# Interface variants of an antibody Fv against a DNA ligase BRCT domain

Target, the BRCT domain of DNA ligase from Baumannia cicadellinicola subsp. Homalodisca coagulata: EKNNYFSGKNIVFTGTLAFLSREEAIDMLIALGARIRSSVSSKIDLLIAGKNTGFKLTKAKQLQIKIIEEAEFYQILGIR

Starting Fv: VH: QVQLVQSGAEVKKPGASVKVSCKASGYTFTSYFINWVRQAPGQGLEWMGWIYPKSGYTDYAQKVQGRVTMTADTSTSTAYMDLRSLRSDDTAVYYCARNNPYVSIYTMAVWGQGTTVTVSS VL: DIVMTQTPLSLSVTPGQPASISCKSSQSLLNLGGETRLYWYLQKPGQPPQLLIYEVSNRASGVPDRFSGSGSGTDFTLKISRVEAEDVGIYYCMQGVQLPPTFGQGTKVEIK

The two are predicted to dock like this:
Amino acid sequence: EKNNYFSGKNIVFTGTLAFLSREEAIDMLIALGARIRSSVSSKIDLLIAGKNTGFKLTKAKQLQIKIIEEAEFYQILGIR
Amino acid sequence: QVQLVQSGAEVKKPGASVKVSCKASGYTFTSYFINWVRQAPGQGLEWMGWIYPKSGYTDYAQKVQGRVTMTADTSTSTAYMDLRSLRSDDTAVYYCARNNPYVSIYTMAVWGQGTTVTVSS
Amino acid sequence: DIVMTQTPLSLSVTPGQPASISCKSSQSLLNLGGETRLYWYLQKPGQPPQLLIYEVSNRASGVPDRFSGSGSGTDFTLKISRVEAEDVGIYYCMQGVQLPPTFGQGTKVEIK
């Protein structure tokens, strides 16, 4: 059964990550059982925000989607 | 059935390098992390690093940073750990371990049998 | 690095009697996602380590229910309700909350 914070979630990224590349972060999340999406919709469970965000962050706030920042994302993964 | 089979024992002199292999079977090699852990004689366990075979991305323990390279060959489903500039305190049994993807990168659910590396002058 | 301290380092147990192993961490093992990243491994003589307990209290597949884990924050306990001959080996706790993951020193369990 699902036993990590990310497993089974529809996740979208916005902005630029300082430590991991976008590709690295996506690969790790897929390995942990997450589903990565390219756009924000009511089906999104989590938005991960880097620096210099834009429209996706605004839309996620409008839809009341849970938002975590890059430092929180790493802390939950256990890699920083 | 999920299995990790490691290469055989190695005897090396200080300053040499060793490359330990870890051949995976029974699962989709590219969908899981491989951790490397070593155990010096009579001592506890020490994490060395991990690799995600699909991307080749790695993270290493600070103690071995600069001396270790972890790689993966997806065509043979084999992970490798290359440790360079060997010292006598690198003498250990080296293990590869696959994670449980539904828990965490570090949930080491399946272990190889271990590879003994002896570094002696 | 998070220091993991196990006590005792050695246990000699009469078969059928309980055993208890303490693991204390230098920092909380609770992550921001509400997960407590504490694991227990057993290394039987001549074997690689095997996962016993993950996330404080969840038994790995095939682990008998005489094994139980508990704790929170920085204080954790592994209990074996009735020790059997096959339980002999070295028990390690491990944290996976931050890099690098770190192990306790190990607790050797023997039958007397």

Binder residues carry the prefix HC (heavy chain) or LC (light chain), and residues without one belong to the target. Numbering is sequential along each chain and follows no antibody scheme. All structures and binding effects described here are predicted by computation, and none has been measured.

The site combines two helical stretches of the target, E24 to L32 and E72 to L77, with loops near its two ends. In the starting model, HC CDR1 and CDR2 lie against the first helix and LC CDR1 against the second. HC CDR3 and LC CDR1 also meet the N-terminal loop at N3 to Y5, and the two CDR3 loops reach the C-terminal tail at G78 and I79. Each variant is made from the best design so far and compared with it.

## Around the C-terminal tail

The first variant is LC R37F + LC L99F. LC R37 hydrogen-bonds to the backbone of target I76, while LC L99 rests against I79 and shares a main-chain hydrogen bond with G78. The pair is predicted to be strongly deleterious, and the starting design is retained. No reliable bound arrangement emerges, so new contacts cannot be assigned. Phenylalanine cannot supply the arginine's hydrogen bond, and either ring might crowd the site, but the two effects are not separated.

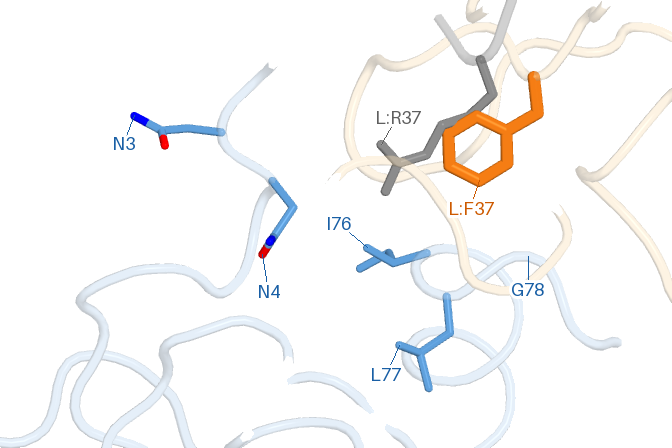
LC R37F near target N4, I76, L77 and G78, with the old side chain in gray, the new one in orange and target residues in blue. These views use one predicted model apiece and draw its polar contacts as dashes; a bond that most other predictions lack is treated as absent in the text.

In HC D59L + LC L99S, the aspartate being replaced only grazes target I79, and the leucine contacts G78 and I79 as above. The calculation favors this variant, which becomes the best design so far. HC L59 now packs against I79, and LC S99 keeps both contacts of its predecessor. Elsewhere, HC K54 gains a salt bridge to D27 and HC Y102 reaches E1, while HC F33 leaves A31. A nonpolar neighbor plausibly suits I79 better than a carboxylate does, although neither swap is tested alone.

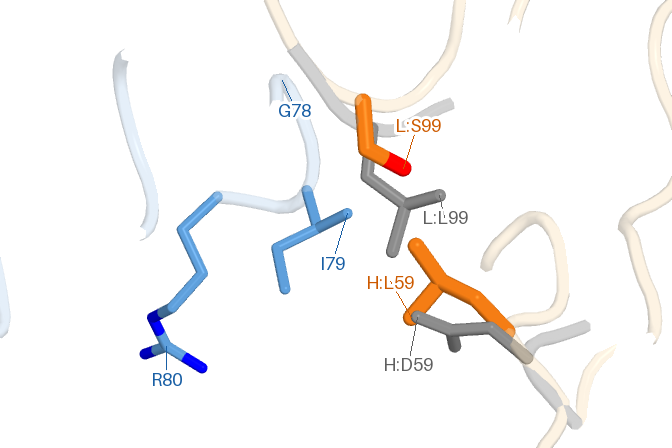
HC D59L + LC L99S with target G78, I79 and R80.

## The N-terminal loop and its surroundings

LC E35A shortens a glutamate that lies against target N4 and Y5 and hydrogen-bonds to the Y5 backbone. The variant is predicted to bind much more weakly. Alanine makes no persistent target contact, and its neighbors adjust: LC L32 loses its packing with I76 and its bond to Q75, while LC N31 bonds to the Q75 backbone. The glutamate probably both holds the target's N-terminal loop and helps position LC CDR1.

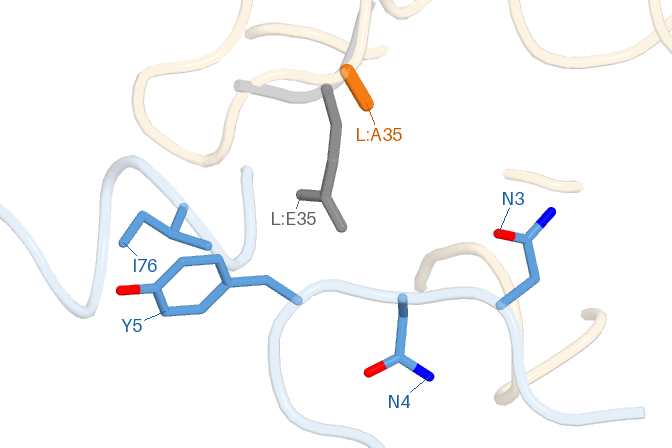
LC E35A with target N3, N4, Y5 and I76.

LC E35V + LC Y54G replaces the same glutamate together with a framework tyrosine that brushes target E1 and N3. This combination is strongly disfavored by the calculation, which cannot place the Fv with confidence. Valine has no side-chain acceptor for the Y5 backbone, and removing the tyrosine ring may also deprive nearby loops of support.

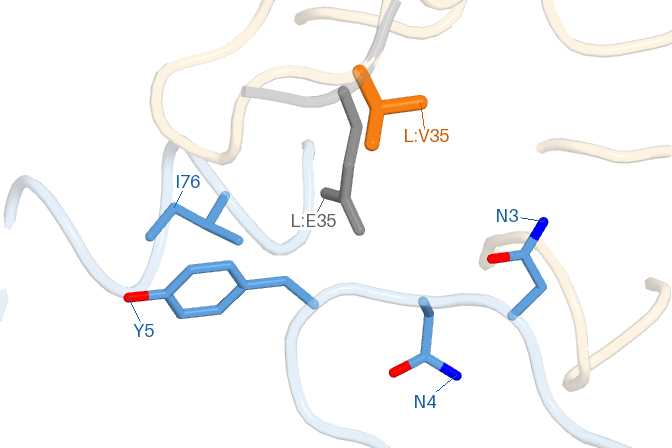
LC E35V beside target N3, N4, Y5 and I76.

HC K54R + LC E35T alters two polar contacts, the lysine's salt bridge to target D27 and the glutamate's bond to Y5. A large destabilization of the complex is predicted, again without a dependable model of the interface. Arginine preserves the positive charge, so suspicion falls on threonine, which is polar but probably too short to stand in for glutamate. A contribution from HC K54R cannot be excluded.

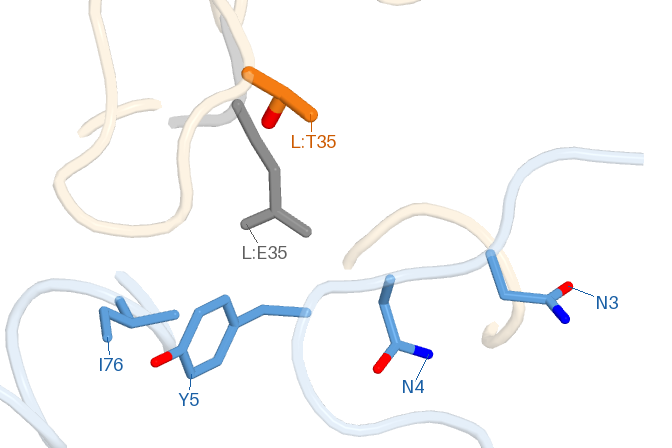
LC E35T and target residues N3, N4, Y5 and I76.

The next variant is HC Y102F + LC L32V. The tyrosine touches target E1 and uses its backbone to bond with N3 and N4. The leucine lies across E72, Q75 and I76, with a backbone bond to Q75. The predicted effect is about neutral, and the swaps are not carried forward. HC F102 keeps the N4 bonds but not the E1 and N3 contacts. LC V32 keeps all of the leucine's contacts, though LC N31 loses its bond to I76. Reliance on main-chain bonding may explain why these conservative swaps are tolerated.

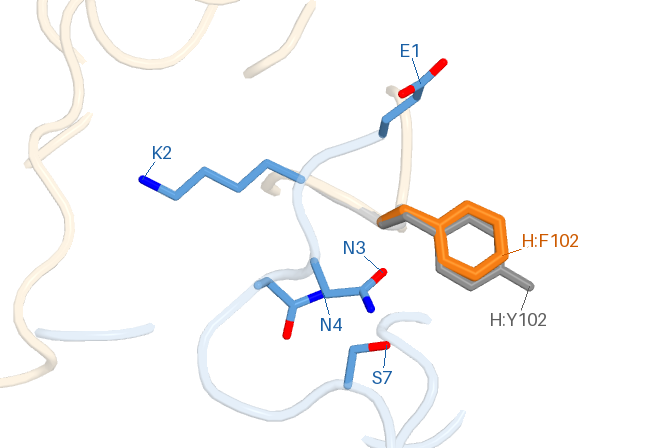
HC Y102F with target E1, K2, N3, N4 and S7.

LC E35K reverses the charge of the residue facing target N4 and Y5. It is predicted to be highly deleterious, and the bound geometry is too uncertain to describe. Lysine is long but cannot accept a hydrogen bond from a backbone amide, which suggests that reach alone is insufficient here.

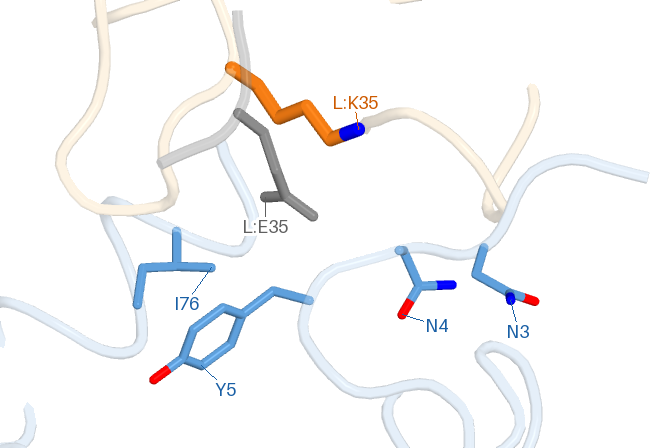
LC E35K near target N3, N4, Y5 and I76.

## The two helices

HC Y57V + LC G96A changes a tyrosine that spans target L20, E24 and M28 and a glycine in marginal contact with G78. The variant is predicted to bind more tightly, and both swaps are carried forward. HC V57 packs against E24 alone in this model, and LC A96 remains at the fringe of G78. The contact of HC Y102 with E1 and the bond from LC S99 to G78 both disappear. The contacts therefore do not explain the gain, and neither swap can be given the credit.

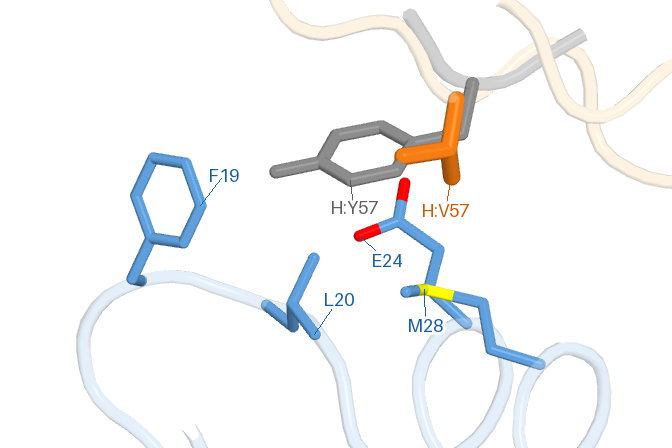
HC Y57V with target F19, L20, E24 and M28.

LC L32F puts an aromatic ring in place of the leucine that covers target E72, Q75 and I76. The calculation shows essentially no preference, so leucine stays. Phenylalanine contacts I68, E72 and I76 and keeps the backbone bond to Q75, while LC N31 again loses its bond to I76. Taken with the earlier valine, this suggests room for hydrophobic side chains of several sizes.

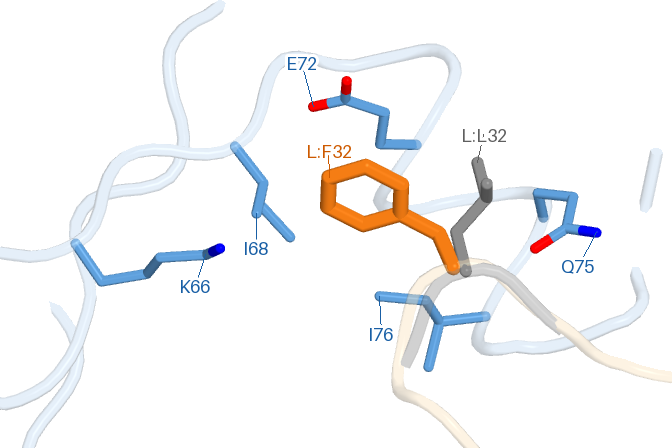
LC L32F among target K66, I68, E72, Q75 and I76.

## Heavy-chain loops and neighboring contacts

HC Y102K + LC E35N changes two partners of the N-terminal loop: the tyrosine bonds to target N4 through its backbone, and the glutamate engages N4 and Y5. Together the swaps are predicted to destabilize the complex severely. HC K102 preserves the backbone bonds, but LC N35 only skims N3 and Y5, and LC L32 loses the same contacts as with LC E35A. That resemblance suggests asparagine is too short or lacks a needed charge, though the lysine may add to the penalty.

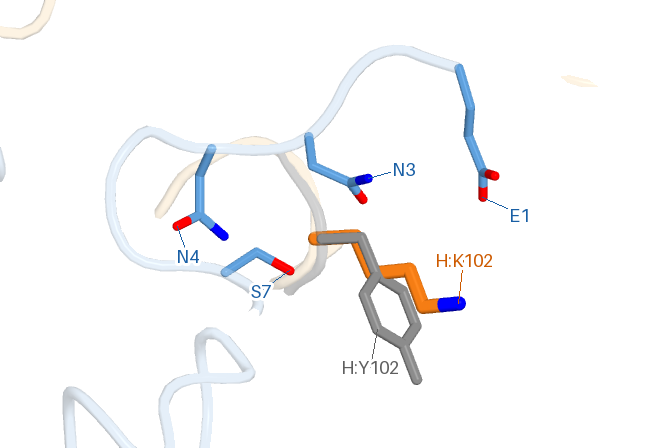
HC Y102K beside target E1, N3, N4 and S7.

HC Y52I replaces a tyrosine that rests on target D27 and A31 and hydrogen-bonds to the D27 backbone. Weaker binding is predicted. Isoleucine contacts M28 instead, and although HC F33 and HC S55 gain packing, HC K54 loses its salt bridge to D27 and HC Y102 loses one bond to N4. A branched side chain appears to seat this loop less well against the helix.

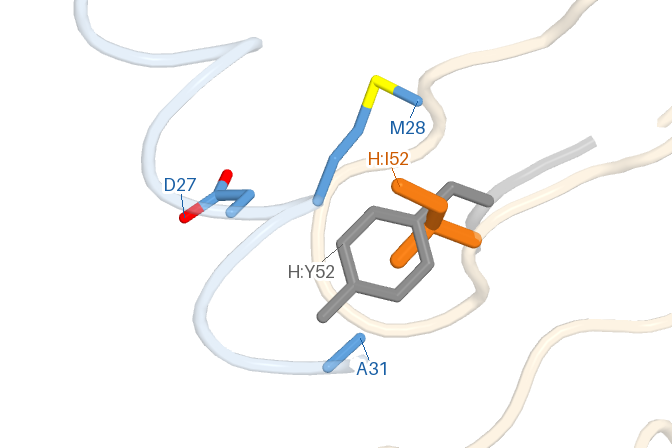
HC Y52I with target D27, M28 and A31.

In HC Y106F + LC R37I, both original side chains hydrogen-bond to the target backbone, the tyrosine at G78, where it also packs, and the arginine at I76. The variant is disfavored by the calculation. HC F106 lies against G78 and I79 without the bond, LC I37 has no lasting target contact, and LC E35 stops packing against N4. Nonpolar contact seems not to compensate for the lost bonds, whose individual costs are unresolved.

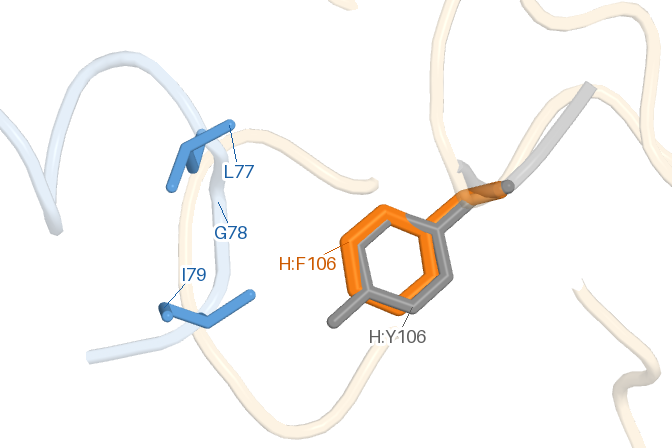
HC Y106F near target L77, G78 and I79.

HC Y102G + HC Y106F swaps the two CDR3 tyrosines that bond to target N4 and G78, respectively. The prediction is for much weaker binding. HC G102 retains just one of the two bonds to N4, and HC F106 again touches G78 and I79 with no hydrogen bond. Glycine may make the loop too flexible to present its backbone well, adding to any cost of the missing hydroxyl.

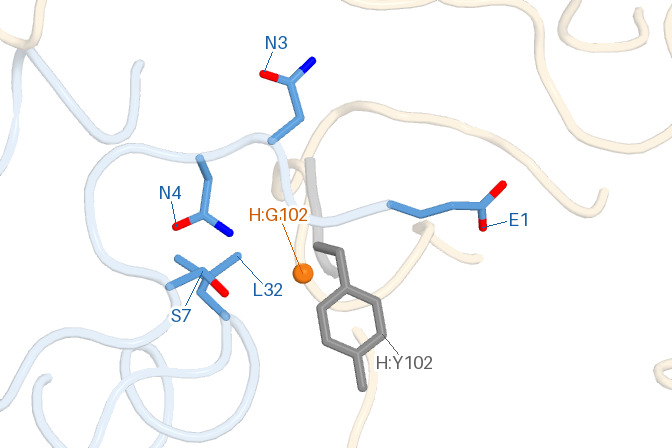
HC Y102G with target E1, N3, N4, S7 and L32.

HC Y52F removes the hydroxyl from the tyrosine that contacts target D27 and A31 and bonds to the D27 backbone. This swap is predicted to be beneficial and joins the best design so far. The hydrogen bond is gone, but the ring now covers M28 as well as D27 and A31. Comparison with isoleucine suggests that the flat ring is the useful feature, and that it settles more closely on the helix without the hydroxyl.

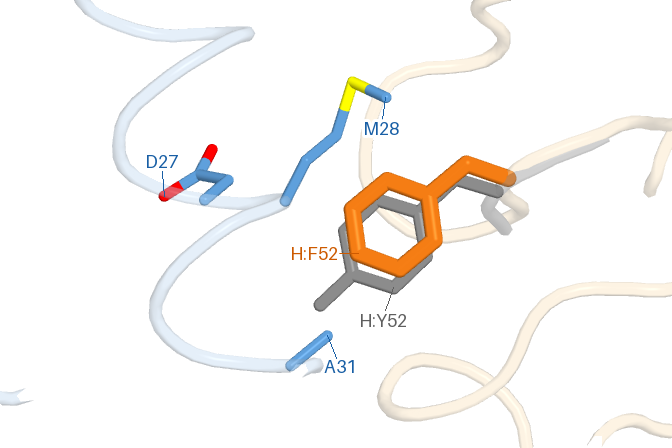
HC Y52F against target D27, M28 and A31.

HC S31T adds a methyl group to a serine that scarcely reaches target A31. It is predicted to be neutral and is not retained. Threonine remains equally peripheral, which probably explains the lack of effect, and a new contact between LC E55 and K2 brings no evident advantage.

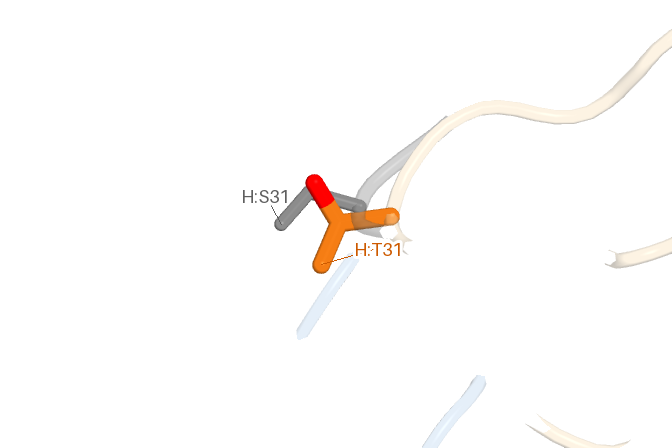
HC S31T, with no target residue near enough to be drawn.

## The CDR1 loops and HC CDR3

LC G33W introduces tryptophan at a glycine that lightly touches target Y5 and I76. The calculation strongly disfavors it. The indole packs against Y5, E72, Q75 and I76 and hydrogen-bonds to E72. However, LC N31 loses its bond to I76, and LC L32 loses both its E72 packing and its Q75 bond. The bulk probably displaces the loop, or the loop needs glycine's backbone freedom, so the new contacts come at the expense of existing ones.

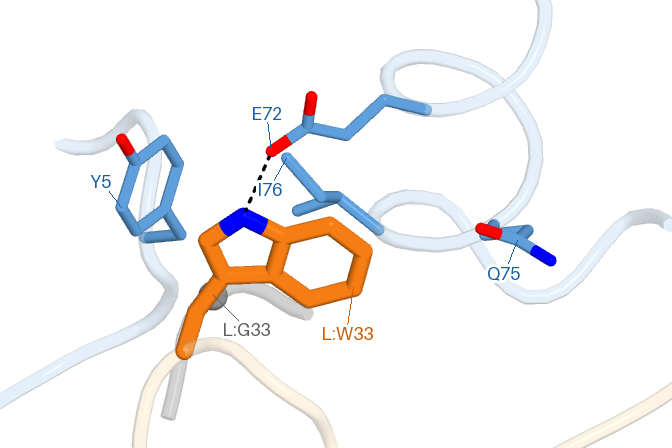
LC G33W among target Y5, E72, Q75 and I76.

HC V103L + LC E35A enlarges a valine at the edge of target N4 and shortens the glutamate bonded to Y5. The result is a large predicted loss of binding. HC L103 only brushes K2 and N4, LC A35 makes no stable contact, and LC L32 again gives up its I76 packing and Q75 bond. Since LC E35A alone behaves similarly in an earlier background, it is the likely cause.

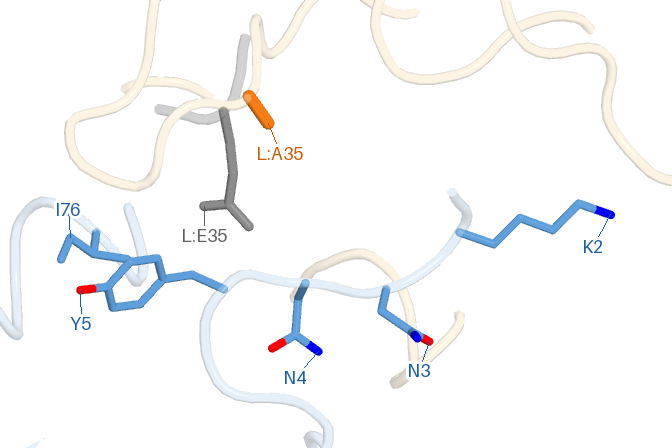
LC E35A with target K2, N3, N4, Y5 and I76.

HC F33Y + HC Y106E changes the phenylalanine lying on target M28 and the tyrosine that packs and bonds at G78. This pair is predicted to be very deleterious and yields no trustworthy docked structure. A hydroxyl may be poorly accommodated beside M28, and glutamate offers neither the ring nor the hydrogen-bond donor of HC Y106. Either swap could be responsible.

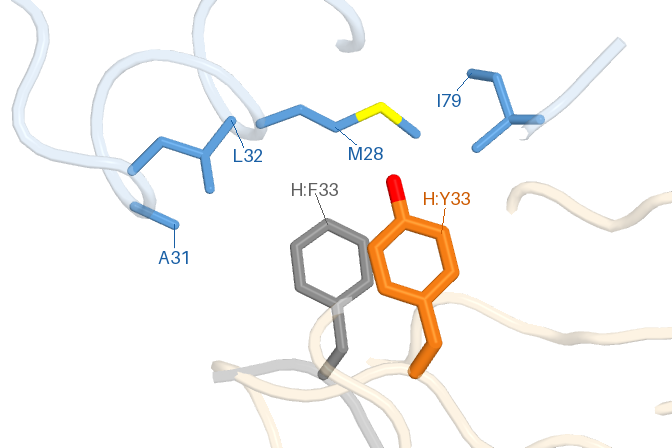
HC F33Y near target M28, A31, L32 and I79.

## The interface as a whole

The best design overall carries HC Y52F + HC Y57V + HC D59L + LC G96A + LC L99S. It is predicted to bind far more tightly than the starting Fv, and its interface is modelled with confidence.

Final Fv: VH: QVQLVQSGAEVKKPGASVKVSCKASGYTFTSYFINWVRQAPGQGLEWMGWIFPKSGVTLYAQKVQGRVTMTADTSTSTAYMDLRSLRSDDTAVYYCARNNPYVSIYTMAVWGQGTTVTVSS VL: DIVMTQTPLSLSVTPGQPASISCKSSQSLLNLGGETRLYWYLQKPGQPPQLLIYEVSNRASGVPDRFSGSGSGTDFTLKISRVEAEDVGIYYCMQAVQSPPTFGQGTKVEIK

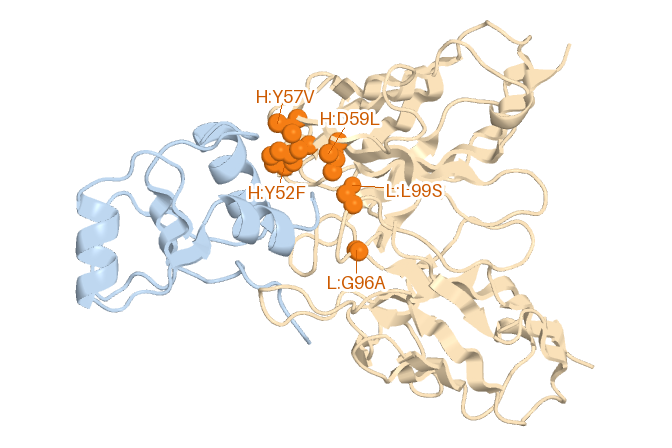
The whole final complex, with the target in pale blue, the binder in pale orange and side chains that differ from the start as orange spheres.

The predictions favor a binder that hydrogen-bonds to the target's exposed backbone near both ends of the chain. The clearest preference is for LC E35 against Y5, since every variant replacing it, with a shorter, neutral or positive side chain, is strongly disfavored. The donors HC Y106 at G78 and LC R37 at I76 also appear worth keeping, though the evidence comes from paired swaps. HC P101 and HC Y102 hold N4 through their main chain, and the latter tolerates phenylalanine.

Around these bonds, the calculation favors fitted nonpolar packing. HC F52 provides an aromatic ring over D27, M28 and A31, flanked by HC F33 on M28 and the HC K54 salt bridge to D27. The favored pairs place a compact HC V57 by L20 and E24, and a hydrophobic HC L59 and small LC S99 by I79, with the serine's backbone bonding to R80 in the final model. LC L32 can vary in hydrophobic bulk. The predictions argue against a large side chain at LC G33, isoleucine in place of the HC F52 ring, and combinations that loosen HC CDR3 or remove the polar partners of the target backbone.